Q: What chemical problem does this site pose? The target is an HMA domain-containing protein from Bifidobacteriaceae, and the binder is a nanobody.

A: The site is mixed. Greasy loop residues sit beside a cluster of acidic ones, and next to them runs a helix face carrying polar, aromatic and basic groups. A binder has to cover the greasy part without leaving the charges unanswered. Structures and effects alike are computed, not measured: each effect comes from comparing how a structure prediction model scores the interfaces.

Q: These are the sequences, each numbered sequentially along its chain.

Target: MNTATLKLDTLTCPSCMLKIEAAARNVPGVDQDTVHVSFANSKVTFRFDEDLTDAQTVAHAIEKVGYPVLSTRTAAQR

Starting nanobody: QVQLVESGGGLVQAEGSLRLSCLVSGDYSDIYVMGWYRQAPGKQREFVARIIQYGGIKYADSVRGRFTISKDNSKKTLYLQMGSLQPEDTAVYYCRLVSYGDYWGQGTQVTVSS

Folding the sequences together gives this model.
């Protein structure tokens, strides 16, 4: 299982966090309990099953609900 | 709701090739992943390959360079082109689709003789 960090465009409202969380959690292969949105840092972190998804798929889901993703970073779980 | 039907398995000599097909019927979400898994006698079902509708392809290390996963959206069919087959590739191969639900096909037997 891998960890991803997505950098978003600057978040300006706290209610956006719930929409972003829901979009990430709805992607098959995302570990729902690990989804974390940092309002202050405009970042999303989560663990995912690389056999089912990747960071780009989650980024696409977040962009579909209106939140641009500026970059992605993936790290292998140790 | 979603049904998956595998075909194309059979008996083949080592170094041979087979192409597996998986016909998908029913309705599923825009966000999904399709893949192939296999189970050899006495072993756990293991990952072989998957393809994400927006993202990339992944292979298990044991098949990388020999197998090719692809899909044809117009035919609603997932493929696994298997080349350079070895006896250790002998298994029942299962098609899987994950979206809102987690769906498996019935499996197709692949037997590789030496």
């Amino acid at each position: 299982m891998n960890t991803a960090t997505l950098k978003l465009d600057t978040l300006t409202c706290p209610s956006c966090m719930l929409k972003i969380e829901a979009a990430a959690r709805n992607v098959p292969g995302v570990d729902q309990d690990t989804v974390h949105v940092s309002f202050a840092n405009s970042k999303v972190t989560f663990r995912f099953d690389e056999d089912l998804t990747d960071a780009q798929t989650v980024a696409h889901a977040i962009e579909k609900v209106g939140y641009p993703v500026l970059s992605t970073r993936t790290a292998a779980q140790r | 709701q979603v049904q998956l039907v595998e075909s194309g398995g059979g008996l083949v000599q080592a170094e041979g090739s087979l192409r597996l097909s998986c016909l998908v019927s029913g309705d599923y979400s825009d966000i999904y992943v399709m893949g192939w898994y296999r189970q050899a006698p006495g072993k756990q079902r293991e990952f072989v390959a998957r393809i994400i509708q927006y993202g990339g392809i992944k292979y298990a290390d044991s098949v990388r360079g020999r197998f090719t996963i692809s899909k044809d959206n117009s035919k609603k069919t997932l493929y696994l082109q298997m080349g350079s087959l070895q006896p250790e590739d002998t298994a029942v191969y299962y098609c899987r689709l994950v979206s809102y639900g987690d769906y498996w096909g019935q499996g197709t037997q692949v037997t590789v003789s030496s």

How does the starting design sit on the target?

A: In the model, CDR1 places I31 on the target's V27 and V33 on its L52. In CDR2, R50 hydrogen-bonds to the backbone of E50 and T53, I52 covers T53, D54 and T57, Y54 meets H60, and K58 forms salt bridges with E50 and D51. F47, from the framework, rests on D51, and V98 of CDR3 touches P28.

Q: Take I31S+R50G+G101R as the first candidate, with one substitution each in CDR1, CDR2 and CDR3.

A: This candidate is computed to be favorable, and it becomes the current lead. S31 hydrogen-bonds to the target's N26 and touches P28, where I31 had met V27. G50 loses R50's contacts, K58 loses its salt bridges, and residue 101 has no steady contact before or after. Meanwhile V33 reaches P28, and Y54 adds A61 and K64 to H60. That wider contact may outweigh the lost polar links, but the three substitutions aren't separated.

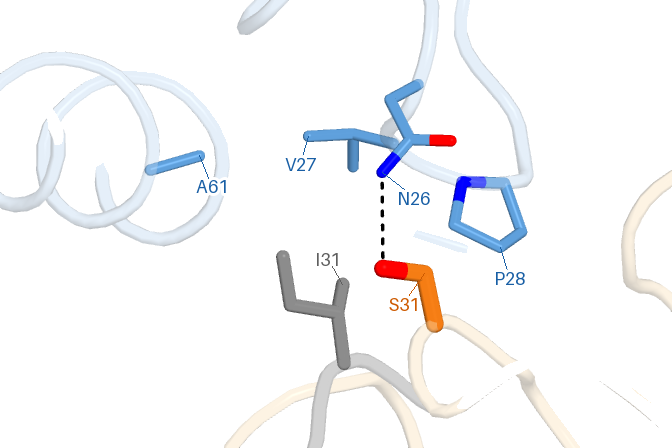
I31S near target residues N26, V27, P28 and A61, with the old side chain gray, the new one orange and the target blue. These views use one predicted model apiece and draw its polar contacts as dashes; only those that persist from model to model count as bonds in the text.

Q: On that lead, what does S31M+I52H do, in CDR1 and CDR2?

A: It is computed to be strongly unfavorable, so the lead stays. S31 had its hydrogen bond to N26, and I52 covered L52 and T53. With both changed, the model settles on no trustworthy arrangement, so the new contacts can't be read. Histidine is more polar than isoleucine and probably suits L52 less well, though M31 could equally be at fault.

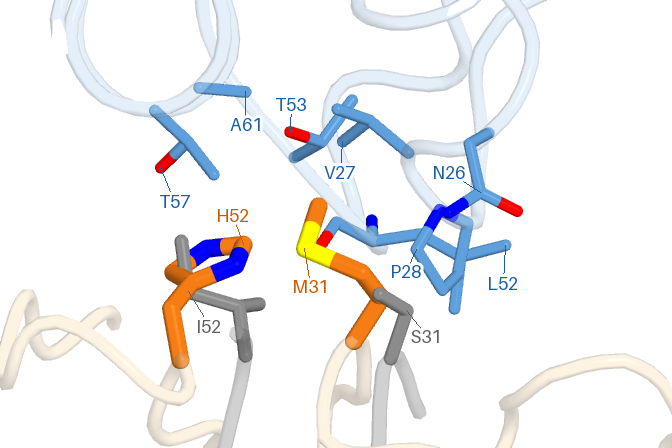
S31M and I52H, with target residues N26, V27, P28, L52, T53, T57 and A61.

Q: And S31I+Q53W, which restores the starting residue at 31 and puts a large aromatic in CDR2?

A: Strongly unfavorable, by computation, and it is set aside. In the lead, Q53 only grazes N26, V27, P28 and T57. Isoleucine can't replace the side-chain hydrogen bonding open to serine, and tryptophan is far bulkier than glutamine. Either could contribute, but the predicted placement is too uncertain to say which.

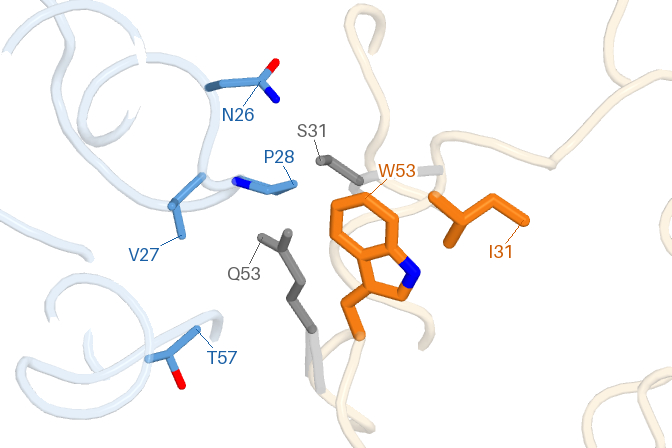
S31I and Q53W laid onto the earlier design's pose, with target residues N26, V27, P28 and T57.

Q: Next comes Q53M+R96I, in CDR2 and CDR3.

A: The prediction is again strongly unfavorable, and the current lead is unchanged. R96 makes only slight contact with the target's L52, and Q53 is similarly peripheral. Those weak contacts don't explain so large a drop, and the variant's own pose is unreliable.

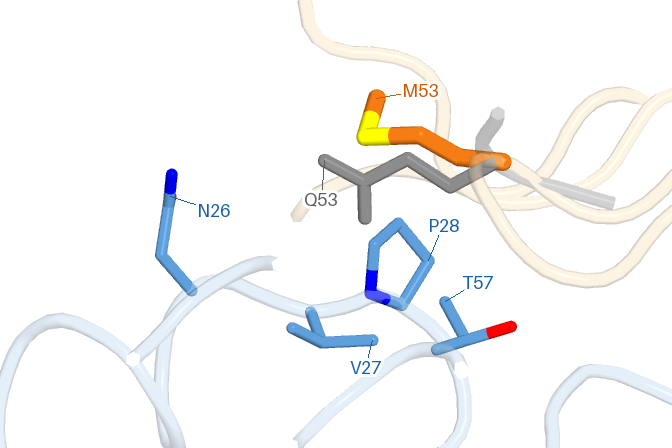
Q53M laid onto the earlier design's pose, beside target residues N26, V27, P28 and T57.

Q: What about S31D+I52K, which brings in one acidic and one basic side chain?

A: This pair is computed to be strongly unfavorable and isn't carried forward. I52 lies against L52 and T53, and a charged lysine is a poor match for the greasy L52. That is a plausible reason, not an isolated one, since D31 changes at the same time and no dependable pose emerges.

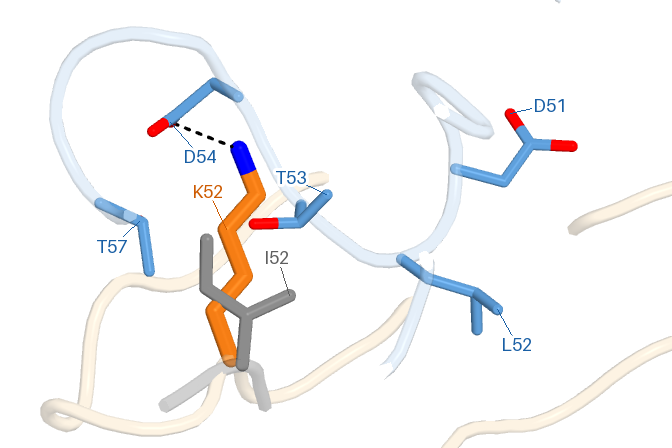
I52K, with target residues D51, L52, T53, D54 and T57.

Q: Now Q53M+Y100S, in CDR2 and CDR3.

A: Together these are computed to be favorable, and the result is the new current lead. M53 settles against V27 and P28, which Q53 had only brushed. Y100 had grazed N26, while S100 has no steady contact. A greasy side chain plausibly suits V27 and P28 better than a polar one, although Y100S could share the credit. Since Q53M appears here in a favorable pair, its earlier failure beside R96I can't be blamed on methionine alone.

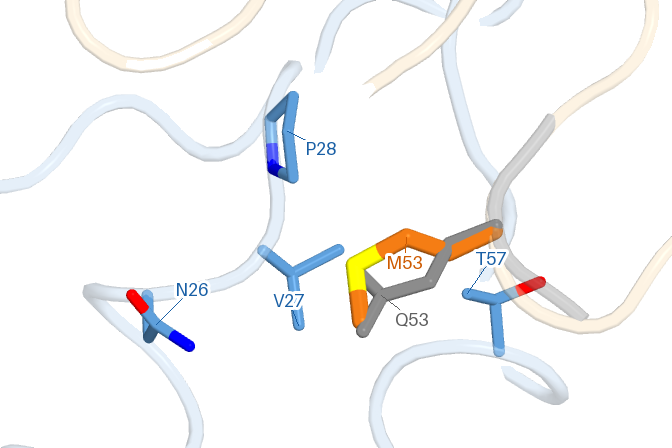
Q53M, with target residues N26, V27, P28 and T57.

Q: On this new lead, consider M53N+K58H, both in CDR2.

A: The pair is computed to be strongly unfavorable, so M53 and K58 stay. In the lead, K58 forms a salt bridge with D54, hydrogen-bonds to the backbone of E50 and T53, and also touches D51. Histidine carries positive charge less reliably than lysine, and asparagine is less greasy than methionine. Both changes could hurt, but the model gives no firm pose to divide the blame.

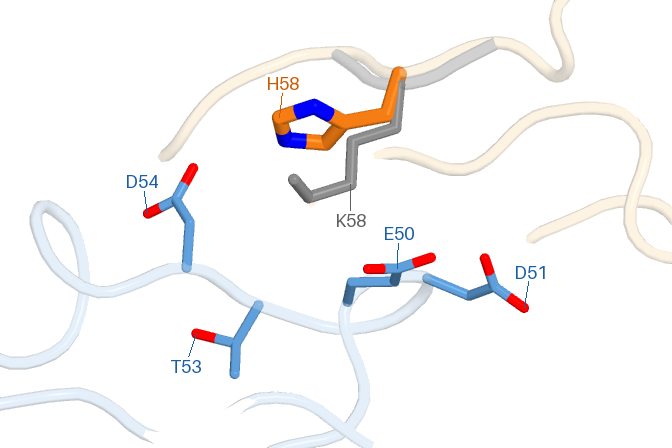
K58H laid onto the earlier design's pose, with target residues E50, D51, T53 and D54.

Q: And S31L+V33L+Y54S, two substitutions in CDR1 and one in CDR2?

A: Computation finds it strongly unfavorable, and the lead holds. Y54 lies across T57, H60, A61 and K64, while V33 touches P28 and L52. Serine is much smaller than tyrosine and has no ring, so it probably leaves much of that helix uncovered. The two leucines may matter too, and the new pose is not dependable.

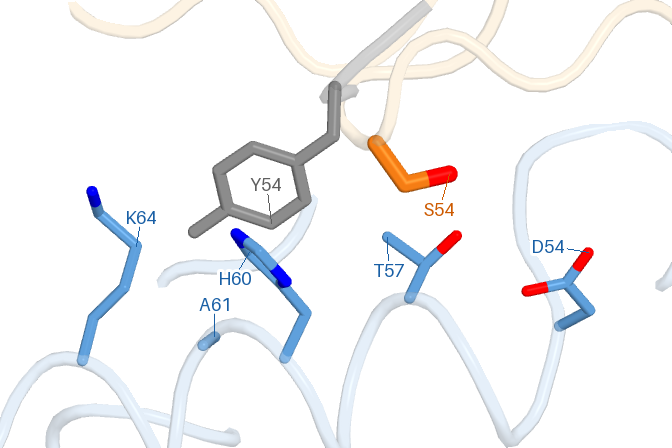
Y54S laid onto the earlier design's pose, with target residues D54, T57, H60, A61 and K64.

Q: How does K58N+V98Y fare, in CDR2 and CDR3?

A: It is computed to be strongly unfavorable and is dropped. Asparagine has no positive charge, so it can't keep K58's salt bridge with D54. V98 touches L52 in the lead, and the larger tyrosine might not fit there. The lost charge is the clearer reason, but the two effects aren't separated.

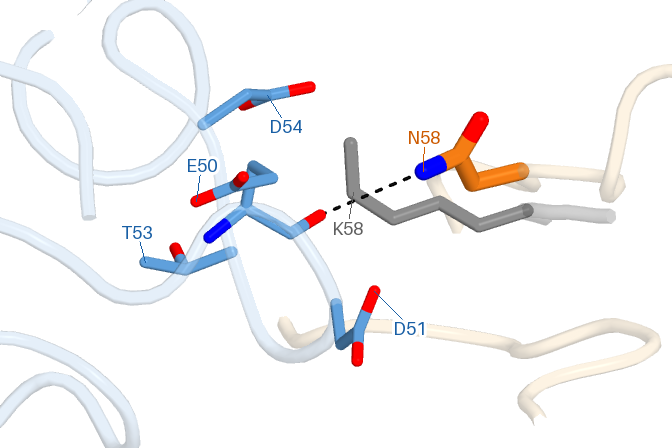
K58N, with target residues E50, D51, T53 and D54.

Q: Then S31G+V33T+M53G, which trims three side chains across CDR1 and CDR2.

A: Strongly unfavorable, according to the model, so all three originals remain. The lead's S31 hydrogen-bonds to N26, V33 covers P28 and L52, and M53 covers V27 and P28. Glycine has no side chain to cover anything, and threonine is more polar than valine. The likely cost is lost greasy contact, shared in unknown proportions.

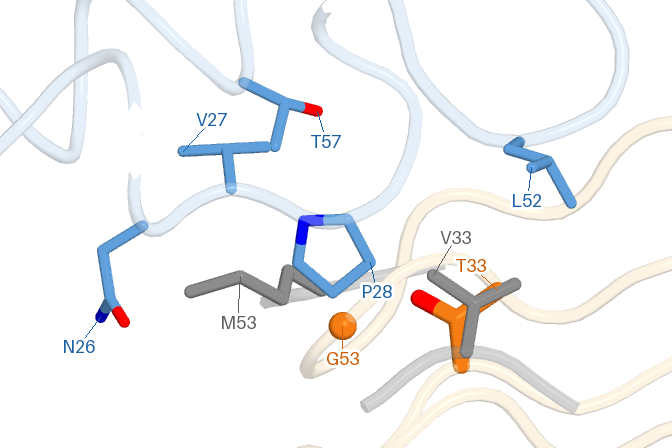
V33T and M53G laid onto the earlier design's pose, with target residues N26, V27, P28, L52 and T57.

Q: What of S31D+Y54E, placing an acid in CDR1 and another in CDR2?

A: It is computed to be strongly unfavorable, and the current lead stands. This time the contacts can be followed. D31 only skims N26 and P28, without the hydrogen bond. E54 still meets H60 and gains a salt bridge with K64, but loses T57 and A61. One new charge pair apparently doesn't repay the loss of the broad tyrosine contact, though D31 may add to the penalty.

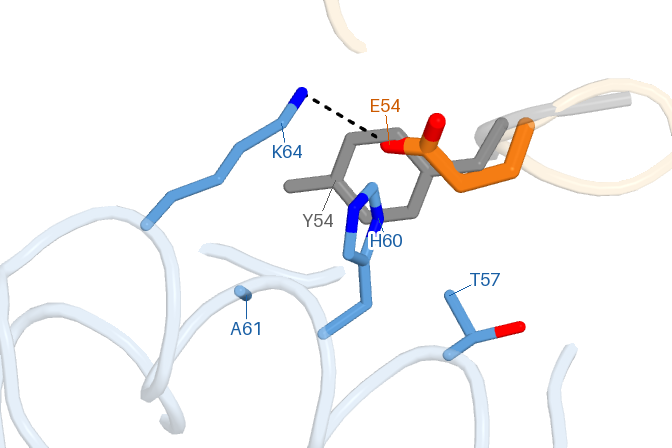
Y54E, with target residues T57, H60, A61 and K64.

Q: Try S31N+V33G+M53Y.

A: The computed effect is strongly unfavorable, and nothing is carried forward. V33G removes the side chain that covers P28 and L52, which is a likely weakness. M53Y swaps a flexible greasy chain for a bulky ring beside V27 and P28. The model offers no trustworthy pose, so the shares of the three remain open.

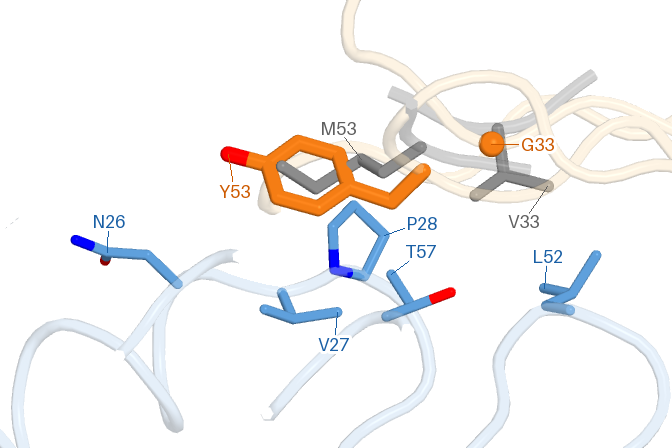
V33G and M53Y, with target residues N26, V27, P28, L52 and T57.

Q: And S31N+Y32D, neighbors in CDR1?

A: This one is computed to be neutral, so the lead is kept. N31 loses the hydrogen bond to N26 and only skims P28, while D32 gives up Y32's slight touch on P28. Asparagine is polar and uncharged, like serine, which may be why it is tolerated. The hydrogen bond to N26 therefore looks helpful at most, not essential.

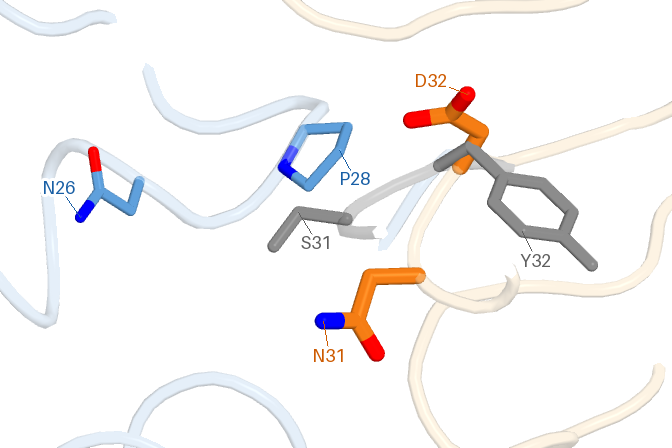
S31N and Y32D, with target residues N26 and P28.

Q: Consider I52V+K58Y, both in CDR2.

A: They are computed to be strongly unfavorable together, and the lead is unchanged. I52V is a mild change, keeping a greasy side chain but shortening it. K58Y removes the positive charge facing E50, D51 and D54, so it is the likelier cause. No variant tests either one alone, and the pose is unreliable.

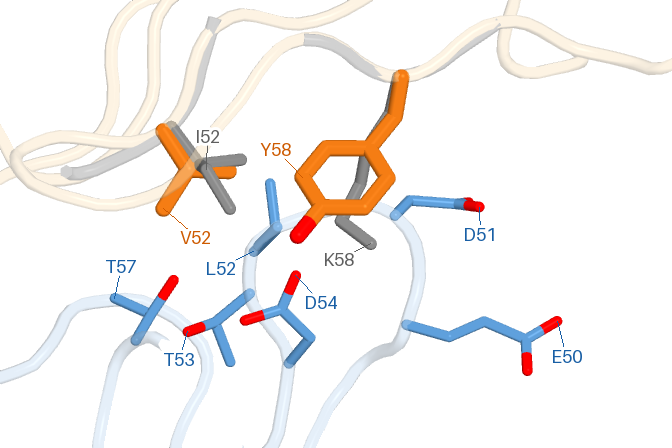
I52V and K58Y laid onto the earlier design's pose, with target residues E50, D51, L52, T53, D54 and T57.

Q: Next, Y32R+R96V+S99G, one substitution in CDR1 and two in CDR3.

A: The trio is computed to be strongly unfavorable and is set aside. In the lead, Y32 and S99 just reach P28, and R96 just reaches L52. Such slight contacts don't account for the size of the loss. R96 has now been replaced in two failing candidates, each time by a greasy residue and each time with other changes.

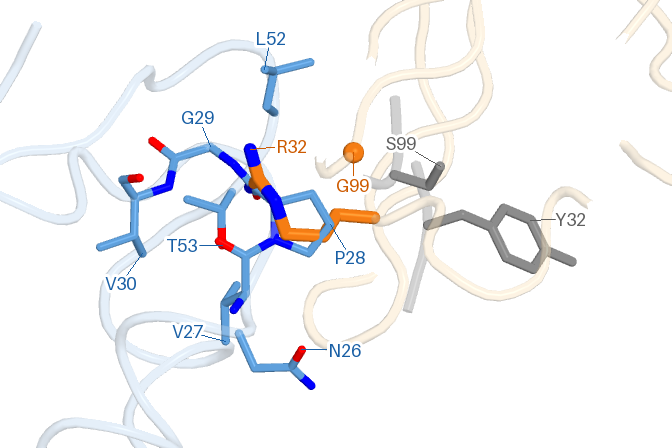
Y32R and S99G laid onto the earlier design's pose, with target residues N26, V27, P28, G29, V30, L52 and T53.

Q: And K58P+V98P, placing prolines in CDR2 and CDR3?

A: That is computed to be strongly unfavorable, leaving the lead as it was. Proline can't supply K58's positive charge or its hydrogen bonds to the backbone of E50 and T53. It is also rigid, which may disturb either loop. V98P could be harmful as well, and no reliable pose separates them.

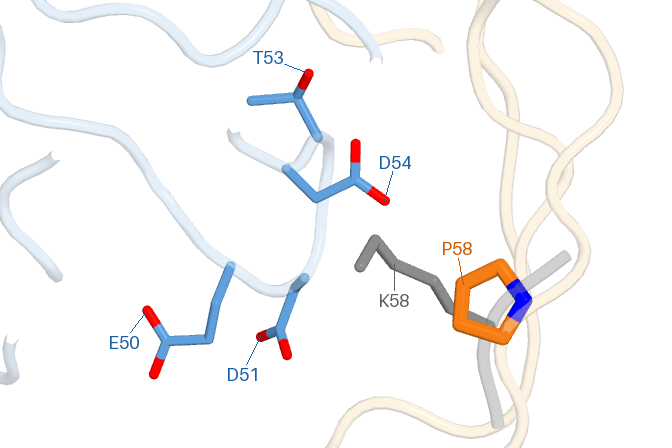
K58P, with target residues E50, D51, T53 and D54.

Q: Which design comes out best overall?

A: The one that gained Q53M+Y100S on top of I31S+R50G+G101R. It is predicted to be far better than the start, with moderate confidence in its interface. Whether it really binds is unknown.

Best design: QVQLVESGGGLVQAEGSLRLSCLVSGDYSDSYVMGWYRQAPGKQREFVAGIIMYGGIKYADSVRGRFTISKDNSKKTLYLQMGSLQPEDTAVYYCRLVSSRDYWGQGTQVTVSS

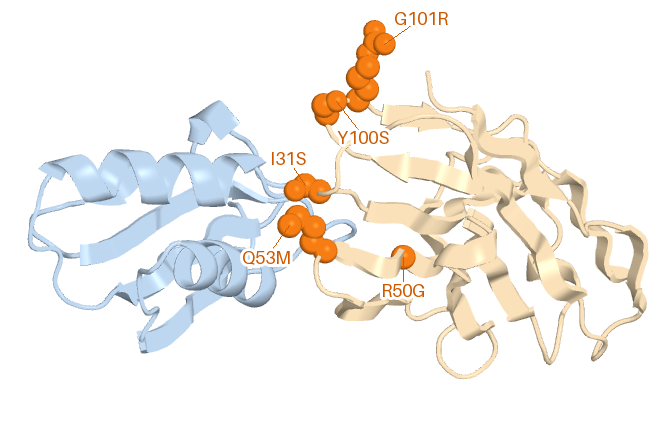
The whole complex, with the target pale blue, the binder pale orange, and the side chains that differ from the start as orange spheres.

Q: So what does this target want from a binder?

A: The predictions favor a positive charge at 58, facing E50, D51 and D54: lysine stays, and every candidate with histidine, asparagine, tyrosine or proline there fails. They favor a broad aromatic at 54 over T57, H60, A61 and K64, where serine and glutamate both appear in failures. Greasy side chains suit 33, 52 and 98 around L52, with 33 also meeting P28. Valine, isoleucine and valine hold those places, and even similar replacements appear only in failing combinations.

At 53, methionine looks suited to V27 and P28, while tryptophan, tyrosine, asparagine and glycine are best avoided. At 31, a small, uncharged polar residue fits beside N26: serine is in the lead and asparagine can be neutral, whereas aspartate fails in both its pairings. R96 is safer left alone, for reasons its contacts don't show. Nearly all these lessons come from substitutions made together, so they are leanings, not isolated effects.